# Substitutions in a minibinder against an Edwardsiella phage-domain protein

The target is a conserved phage C-terminal domain-containing protein from Edwardsiella, possibly just one domain of it.

Target sequence: MAEQVSILIDHLNQNIATLADKLGKPKPLGFRKGTSAAKQVAARLREGFTVEDCLLVMDYLSEMWGADPEMREYLCPTTIFRASKFDERVVKATNWANAGRPSRCGNSWNRGSASPFGASTGPHWNSPEGWESTL

Starting binder: SYEAALRVAARAYLNRNGIPASEELQNELIERVKDNPELKKLAKAYLNADSKDARKRREELMAAIKEEYKKLKSQ

Predicted complex (target, then binder):
Amino acid sequence: MAEQVSILIDHLNQNIATLADKLGKPKPLGFRKGTSAAKQVAARLREGFTVEDCLLVMDYLSEMWGADPEMREYLCPTTIFRASKFDERVVKATNWANAGRPSRCGNSWNRGSASPFGASTGPHWNSPEGWESTL
Amino acid sequence: SYEAALRVAARAYLNRNGIPASEELQNELIERVKDNPELKKLAKAYLNADSKDARKRREELMAAIKEEYKKLKSQ
Repeated sequence: MAEQVSILIDHLNQNIATLADKLGKPKPLGFRKGTSAAKQVAARLREGFTVEDCLLVMDYLSEMWGADPEMREYLCPTTIFRASKFDERVVKATNWANAGRPSRCGNSWNRGSASPFGASTGPHWNSPEGWESTL
Repeated sequence: SYEAALRVAARAYLNRNGIPASEELQNELIERVKDNPELKKLAKAYLNADSKDARKRREELMAAIKEEYKKLKSQ
């Protein structure tokens, strides 16, 4: 349980750092793993939601709220994992993934461009495989 | 769509019972629901649930998925 919660908090911190970088803002300190906010994450896992579903919700909301200066502030564990909202969020995030993880443009989804959120192993576009693109 | 609600409930059921939630298994459970009007009704109830009812509807759907999984295993 604690390891799974740590993975999820680290992933959220990575997403908010990515957003800060894209906006030209200082990297935030991030959320701590031993707080009451981490208890919300643990509670969703105890209800049977998978680590993958939790990652998916965080990526979905990072894309949806990250483009909105007012909503971006709600990208925290307490809000994301709120019990009264999480079922709706995981269903919507699942739909979003099935549609190809589209990026957000204003108040609508851009199906012609994929969201950067969802790299399970880190930023793949920083890969040294640039050699293969010489063709 | 109610298919996403089905996948969420199927993954939650399988995870709770320590069963790997492969894409193939999720798809099989979803196909069985499409052929069952009662299961389809439960999936739509979860999809459309008020925030205060969502957990109850998910648990009901998961219980129905459990019965479908048992049938699948007995084949």

All structures and binding outcomes here were computed rather than measured.

## Round 1: R16N and R58T

The call for R16N with R58T: predicted binding was sharply down. In the starting binder, R16 on helix 1 hydrogen-bonded to the backbone of target E47, while R58 on helix 4 formed salt bridges with target E47 and D87 and lay against F49. The variant could not be placed reliably on the target. Both replacements are shorter and uncharged, so lost reach and charge were plausible causes. The starting design remained the incumbent.

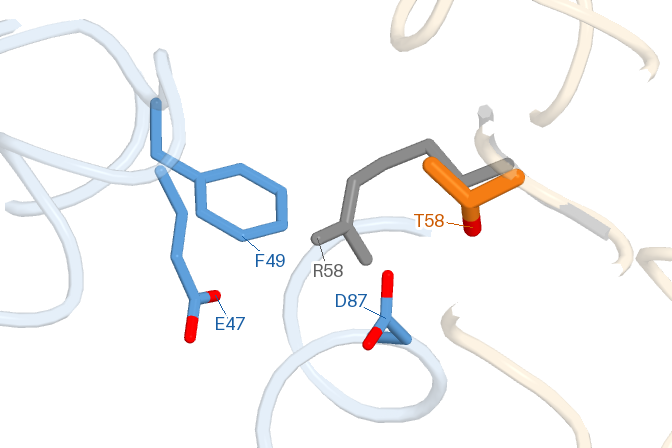
R58T near target E47, F49 and D87, with the variant laid onto the earlier pose (old side chain gray, new one orange, target residues blue). Only one of the repeated predictions is pictured each time, with dashes for its possible hydrogen bonds; the text counts only contacts that most of the models share.

## Round 2: V8N and A54K

The binder received V8N and A54K, and the predicted outcome was a steep decline. V8 on helix 1 had rested on target V90 and V91, and A54 on helix 4 against target D87. No dependable binding mode emerged. Asparagine probably suited the hydrophobic valines poorly, and lysine may have been too long despite the nearby acid. Neither was kept.

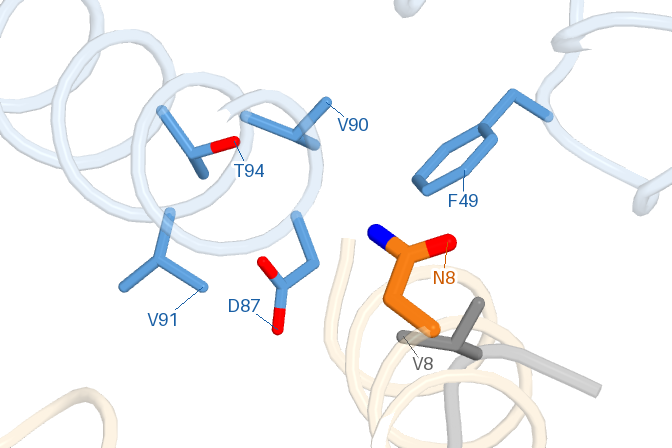
V8N with target F49, D87, V90, V91 and T94.

## Round 3: R16H and S51V

The R16H/S51V variant's predicted affinity decreased. H16 made no consistent contact where arginine had bonded to the target's E47 backbone, while V51 on helix 4 sat against target S84 as serine had. Binder N15 also lost its hydrogen bond to the target's G48 backbone. Binder R11 and Q26 picked up target E52, and binder L47 reached target V91, but these gains apparently did not make up for the lost backbone bonds. The incumbent stayed.

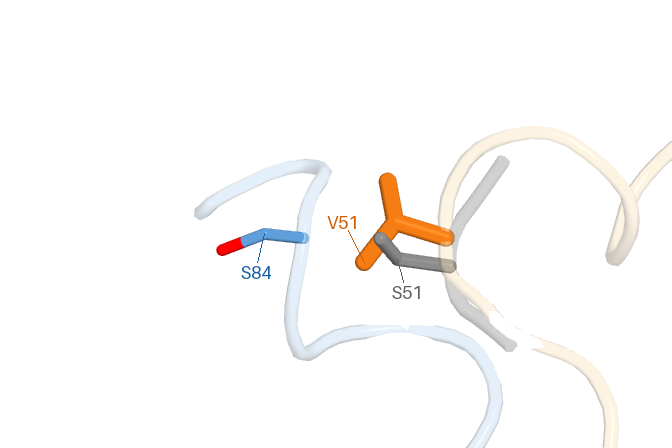
S51V beside target S84, with the old binder laid onto the new pose.

## Round 4: A4V and R55Y

The consequence of A4V with R55Y was greatly weakened predicted binding. A4 on helix 1 had sat against target T94, and R55 on helix 4 had only grazed target D87. The variant's placement was uncertain. Branched valine may have crowded the threonine, or removing a positive charge near D87 may have hurt; the pairing left this open. Both were dropped.

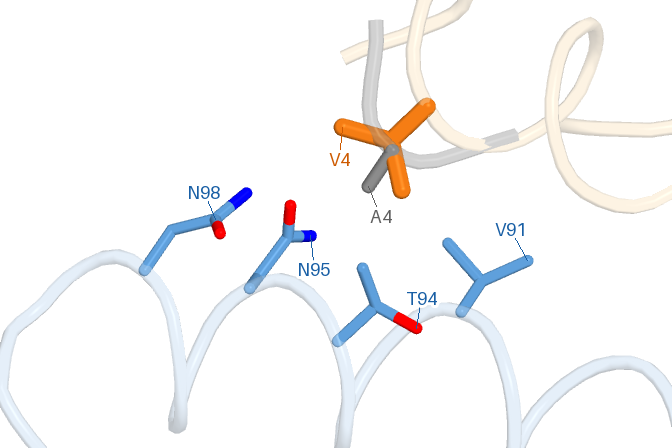
A4V with target V91, T94, N95 and N98.

## Round 5: V8A and R55E

For V8A with R55E, the call was that modelled binding fell a long way. No trustworthy complex was obtained. Alanine would fill less of the space V8 had occupied against target V90 and V91, and glutamate would put a negative charge near target D87. Either could have contributed, and the incumbent was unchanged.

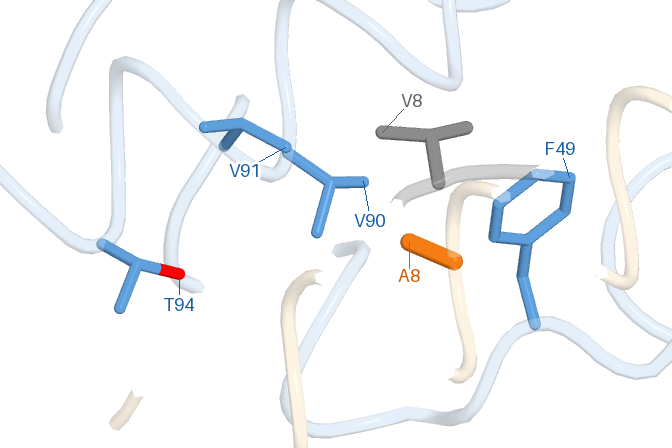
V8A with target F49, V90, V91 and T94.

## Round 6: A5I and R16H

A5I and R16H went in together, and the expected result was a large decline in binding. A5 on helix 1 had only brushed target V91, and R16 had supplied the bond to the target's E47 backbone. Unlike the earlier H16 variant, this one found no convincing pose. That hinted at a cost for bulky isoleucine, although the variants also differed at binder position 51. Neither substitution was retained.

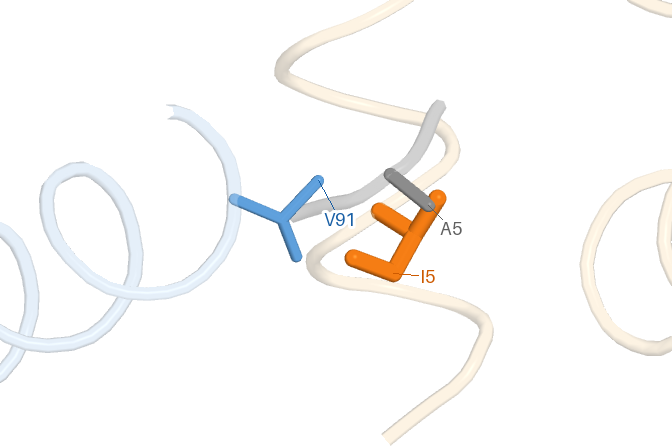
A5I near target V91, with the variant laid onto the earlier pose.

## Round 7: A5M and Y46F

The A5M/Y46F variant's computed affinity dropped sharply. Y46 on helix 3 had hydrogen-bonded to target D87 and leaned on both D87 and V91. Phenylalanine keeps the ring but lacks the hydroxyl for that bond, while methionine adds bulk where A5 had skimmed target V91. With no reliable structure for the complex, these explanations could not be separated. The starting design stayed in place.

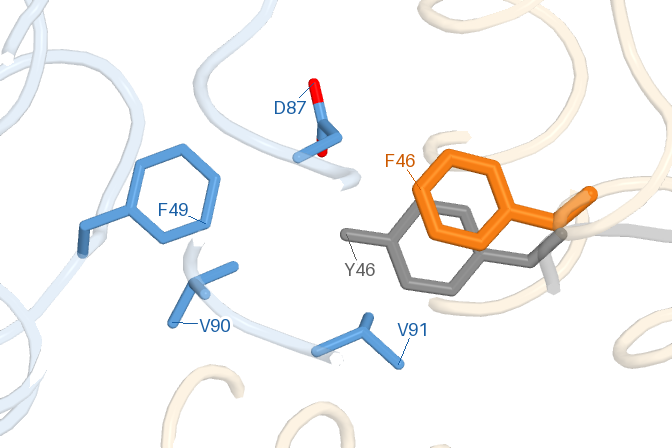
Y46F with target F49, D87, V90 and V91, the variant laid onto the earlier pose.

## Round 8: R55K

The consequence of R55K was strengthened predicted binding. Lysine, like the arginine before it, made only glancing contact with target D87 from helix 4. It preserved the positive charge near that acid, but the contacts did not explain the gain. The R55K design became the incumbent.

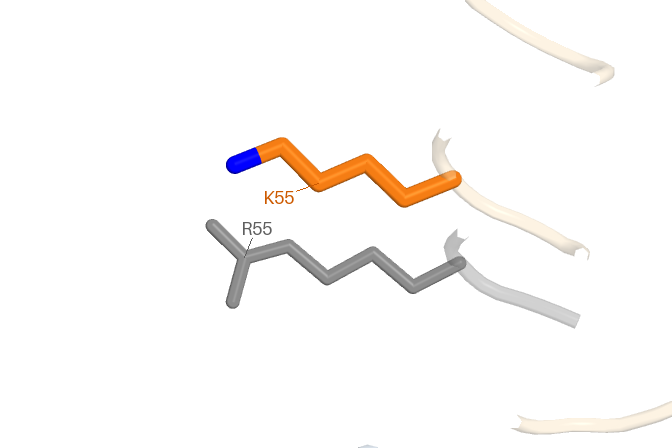
R55K, with no target residue close enough to be drawn.

## Round 9: R11K and S51G

The call for R11K with S51G: predicted binding was up. On helix 1, R11 had formed a salt bridge with target D53 and a hydrogen bond with T94. K11 gave up the threonine but bridged both target E52 and D53, a good chemical match for a flexible, positive side chain. G51 only skimmed target S84, where serine had sat more closely.

Relative to the incumbent, binder V8 gained contact with target F49 and binder A12 with target G48, and R16's bond to the target's E47 backbone reappeared. Binder S1 and A4 lost touch with target N95, and binder R7 with target T94. Helix 1 seemed to have settled toward the target's G48–T50 loop. Neither substitution could be credited alone, and both were carried forward.

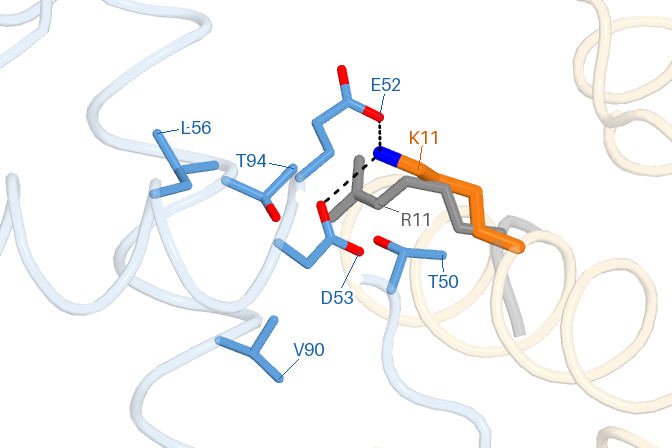
R11K with target T50, E52, D53, L56, V90 and T94.

## Round 10: V8A and K11D

With V8A and K11D, the predicted outcome was a severe decline. In the incumbent, V8 touched target F49, V90 and V91, and K11 paired with target E52 and D53. The variant had no well-defined position on the target. Aspartate would be expected to repel those acids, and alanine to leave the hydrophobic patch underfilled. Both were discarded.

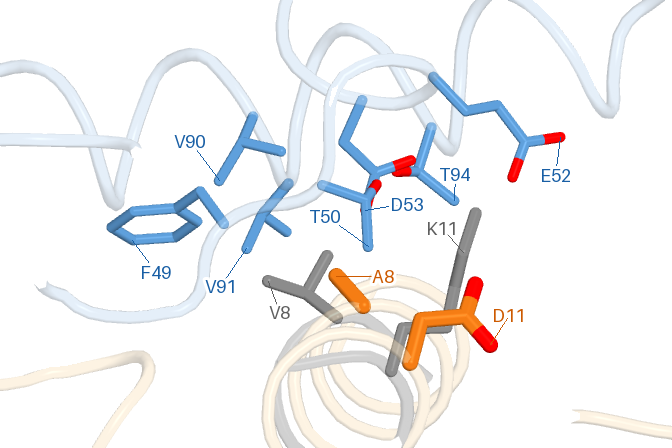
V8A and K11D with target F49, T50, E52, D53, V90, V91 and T94, the variant laid onto the earlier pose.

## Round 11: E31K and L39K

The E31K/L39K variant's predicted affinity increased. Neither position 31 on helix 2 nor position 39 on helix 3 contacted the target consistently, before or after. The only new contact was binder R16 resting on target G48. Added positive charge may have complemented the acidic site from a distance, or the binder's fold may have adjusted, but the contacts offered little explanation. This variant became the incumbent.

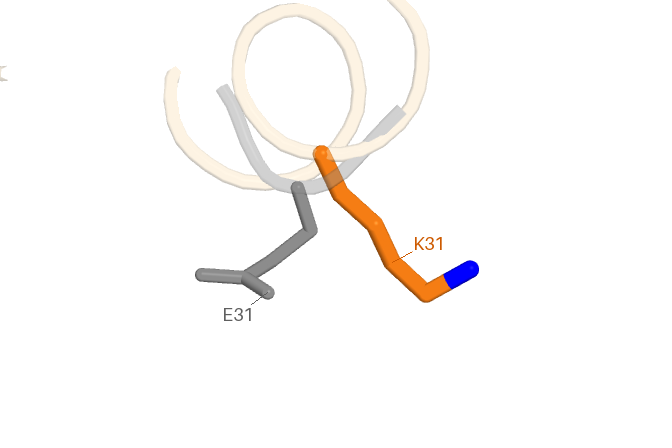
E31K, with no target residue near enough to be drawn.

## Round 12: N15R and K55Y

The consequence of N15R with K55Y was much weaker modelled binding. N15 on helix 1 had hydrogen-bonded to the target's G48 backbone and sat against T50, while K55 lay at the fringe of target E47 and D87. No credible pose resulted. Arginine may have been too long for the asparagine's spot, and tyrosine again removed the charge at position 55. The incumbent held.

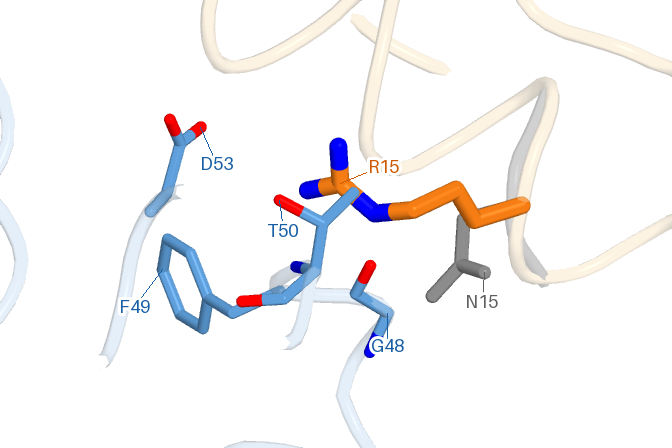
N15R with target G48, F49, T50 and D53, the variant laid onto the earlier pose.

## Round 13: A4E

The call for A4E: computed binding was far down. A4 had rested against target T94, and this substitution alone left the complex without a dependable arrangement. Together with the A4V variant, it suggested that this spot on the target helix had little room for more than a methyl group, though glutamate's charge may have added to the cost. Alanine was kept.

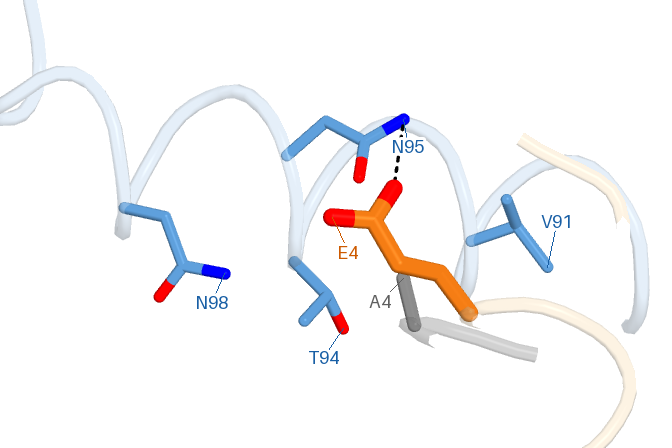
A4E with target V91, T94, N95 and N98.

## Round 14: G51L

G51L was made on its own, and the predicted outcome was a large decline. G51 had only just reached target S84, and the leucine variant could not be docked with any certainty. Crowding against that loop was a reasonable inference, since glycine had appeared in an improved design and valine in a poorer one, each alongside another substitution. Glycine stayed.

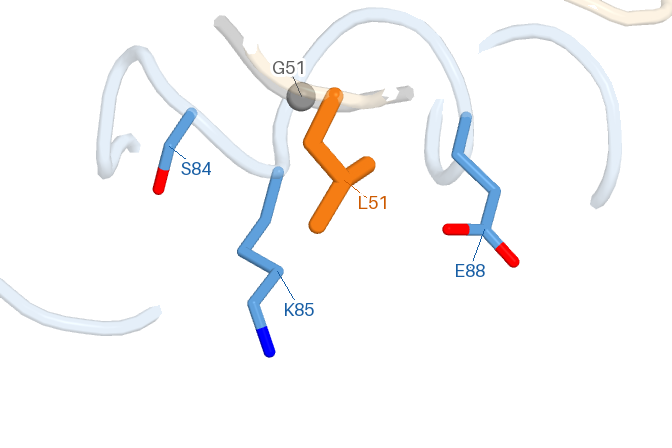
G51L with target S84, K85 and E88.

## Round 15: Y46A and R58D

The Y46A/R58D variant's expected affinity fell steeply. Binder Y46 and R58 had both engaged target D87, through a hydrogen bond and a salt bridge respectively, and R58 had also held target E47 and F49. No reliable pose was found. Alanine removed the ring and hydroxyl, and aspartate would face the target's acids with a like charge, so both probably hurt. Neither was adopted.

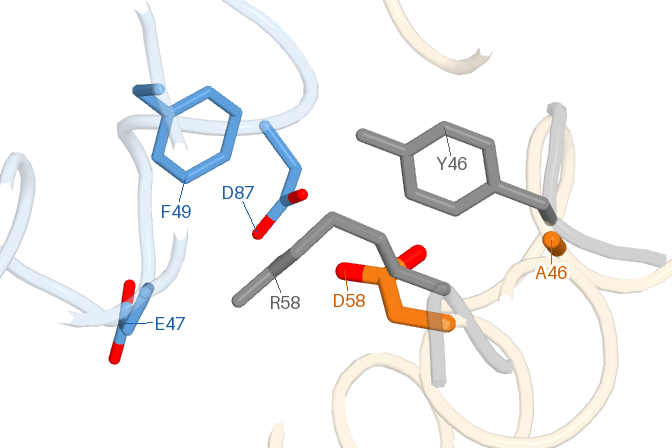
R58D and Y46A with target E47, F49 and D87, the variant laid onto the earlier pose.

## Round 16: A12L and M62N

The consequence of A12L with M62N was greatly weakened predicted binding. A12 on helix 1 had lain against target G48, and M62 on helix 4 had made slight contact with target E47. The variant's binding mode was unresolved. Glycine lets a helix approach closely, so leucine may have forced the surfaces apart, though M62N could also have mattered. The incumbent was retained.

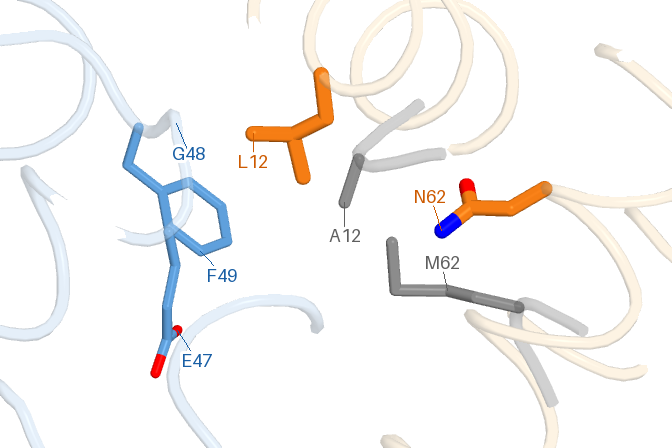
A12L and M62N with target E47, G48 and F49.

## The final design and what the target wants

The best design was the round 11 variant, carrying R11K, E31K, L39K, S51G and R55K. Its predicted binding was far better than the starting design's, and its interface was modelled with confidence.

Final binder: SYEAALRVAAKAYLNRNGIPASEELQNELIKRVKDNPEKKKLAKAYLNADGKDAKKRREELMAAIKEEYKKLKSQ

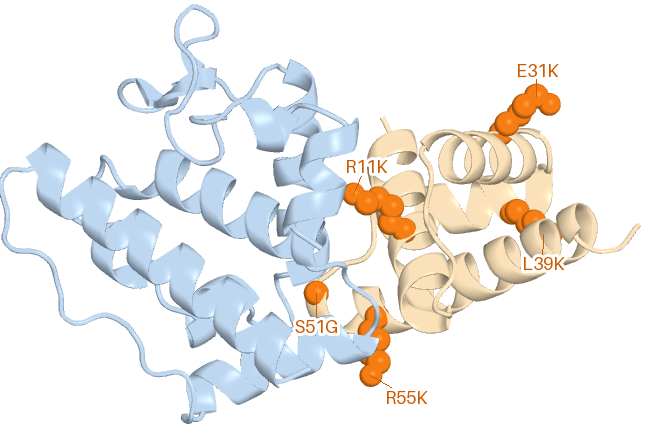
The whole final complex, with the target pale blue, the binder pale orange and side chains that differ from the start as orange spheres.

The predictions favored positive side chains facing the target's acids: binder K11 against target E52 and D53, and binder R58 between target E47 and D87. Lysine was also preferred to arginine at the peripheral position 55. The lysines at 31 and 39 helped as a pair, for unclear reasons.

The favored design also kept well-placed hydrogen-bond donors, with binder N15 and R16 reaching the backbone of target G48 and E47, and binder Y46 reaching target D87. Binder V8 supplied a medium-sized hydrophobic group against target F49 and V90. Close approaches appeared to need small residues: binder A4 at target T94, A5 at V91, A12 at G48, A54 at D87 and G51 near S84.

The predictions argued against enlarging those small residues, shrinking V8 or making it polar, removing the hydrogen-bond donors, and placing acids at binder positions 11, 55 or 58. Among these warnings, only A4E and G51L were tested alone; the rest were inferred from paired substitutions.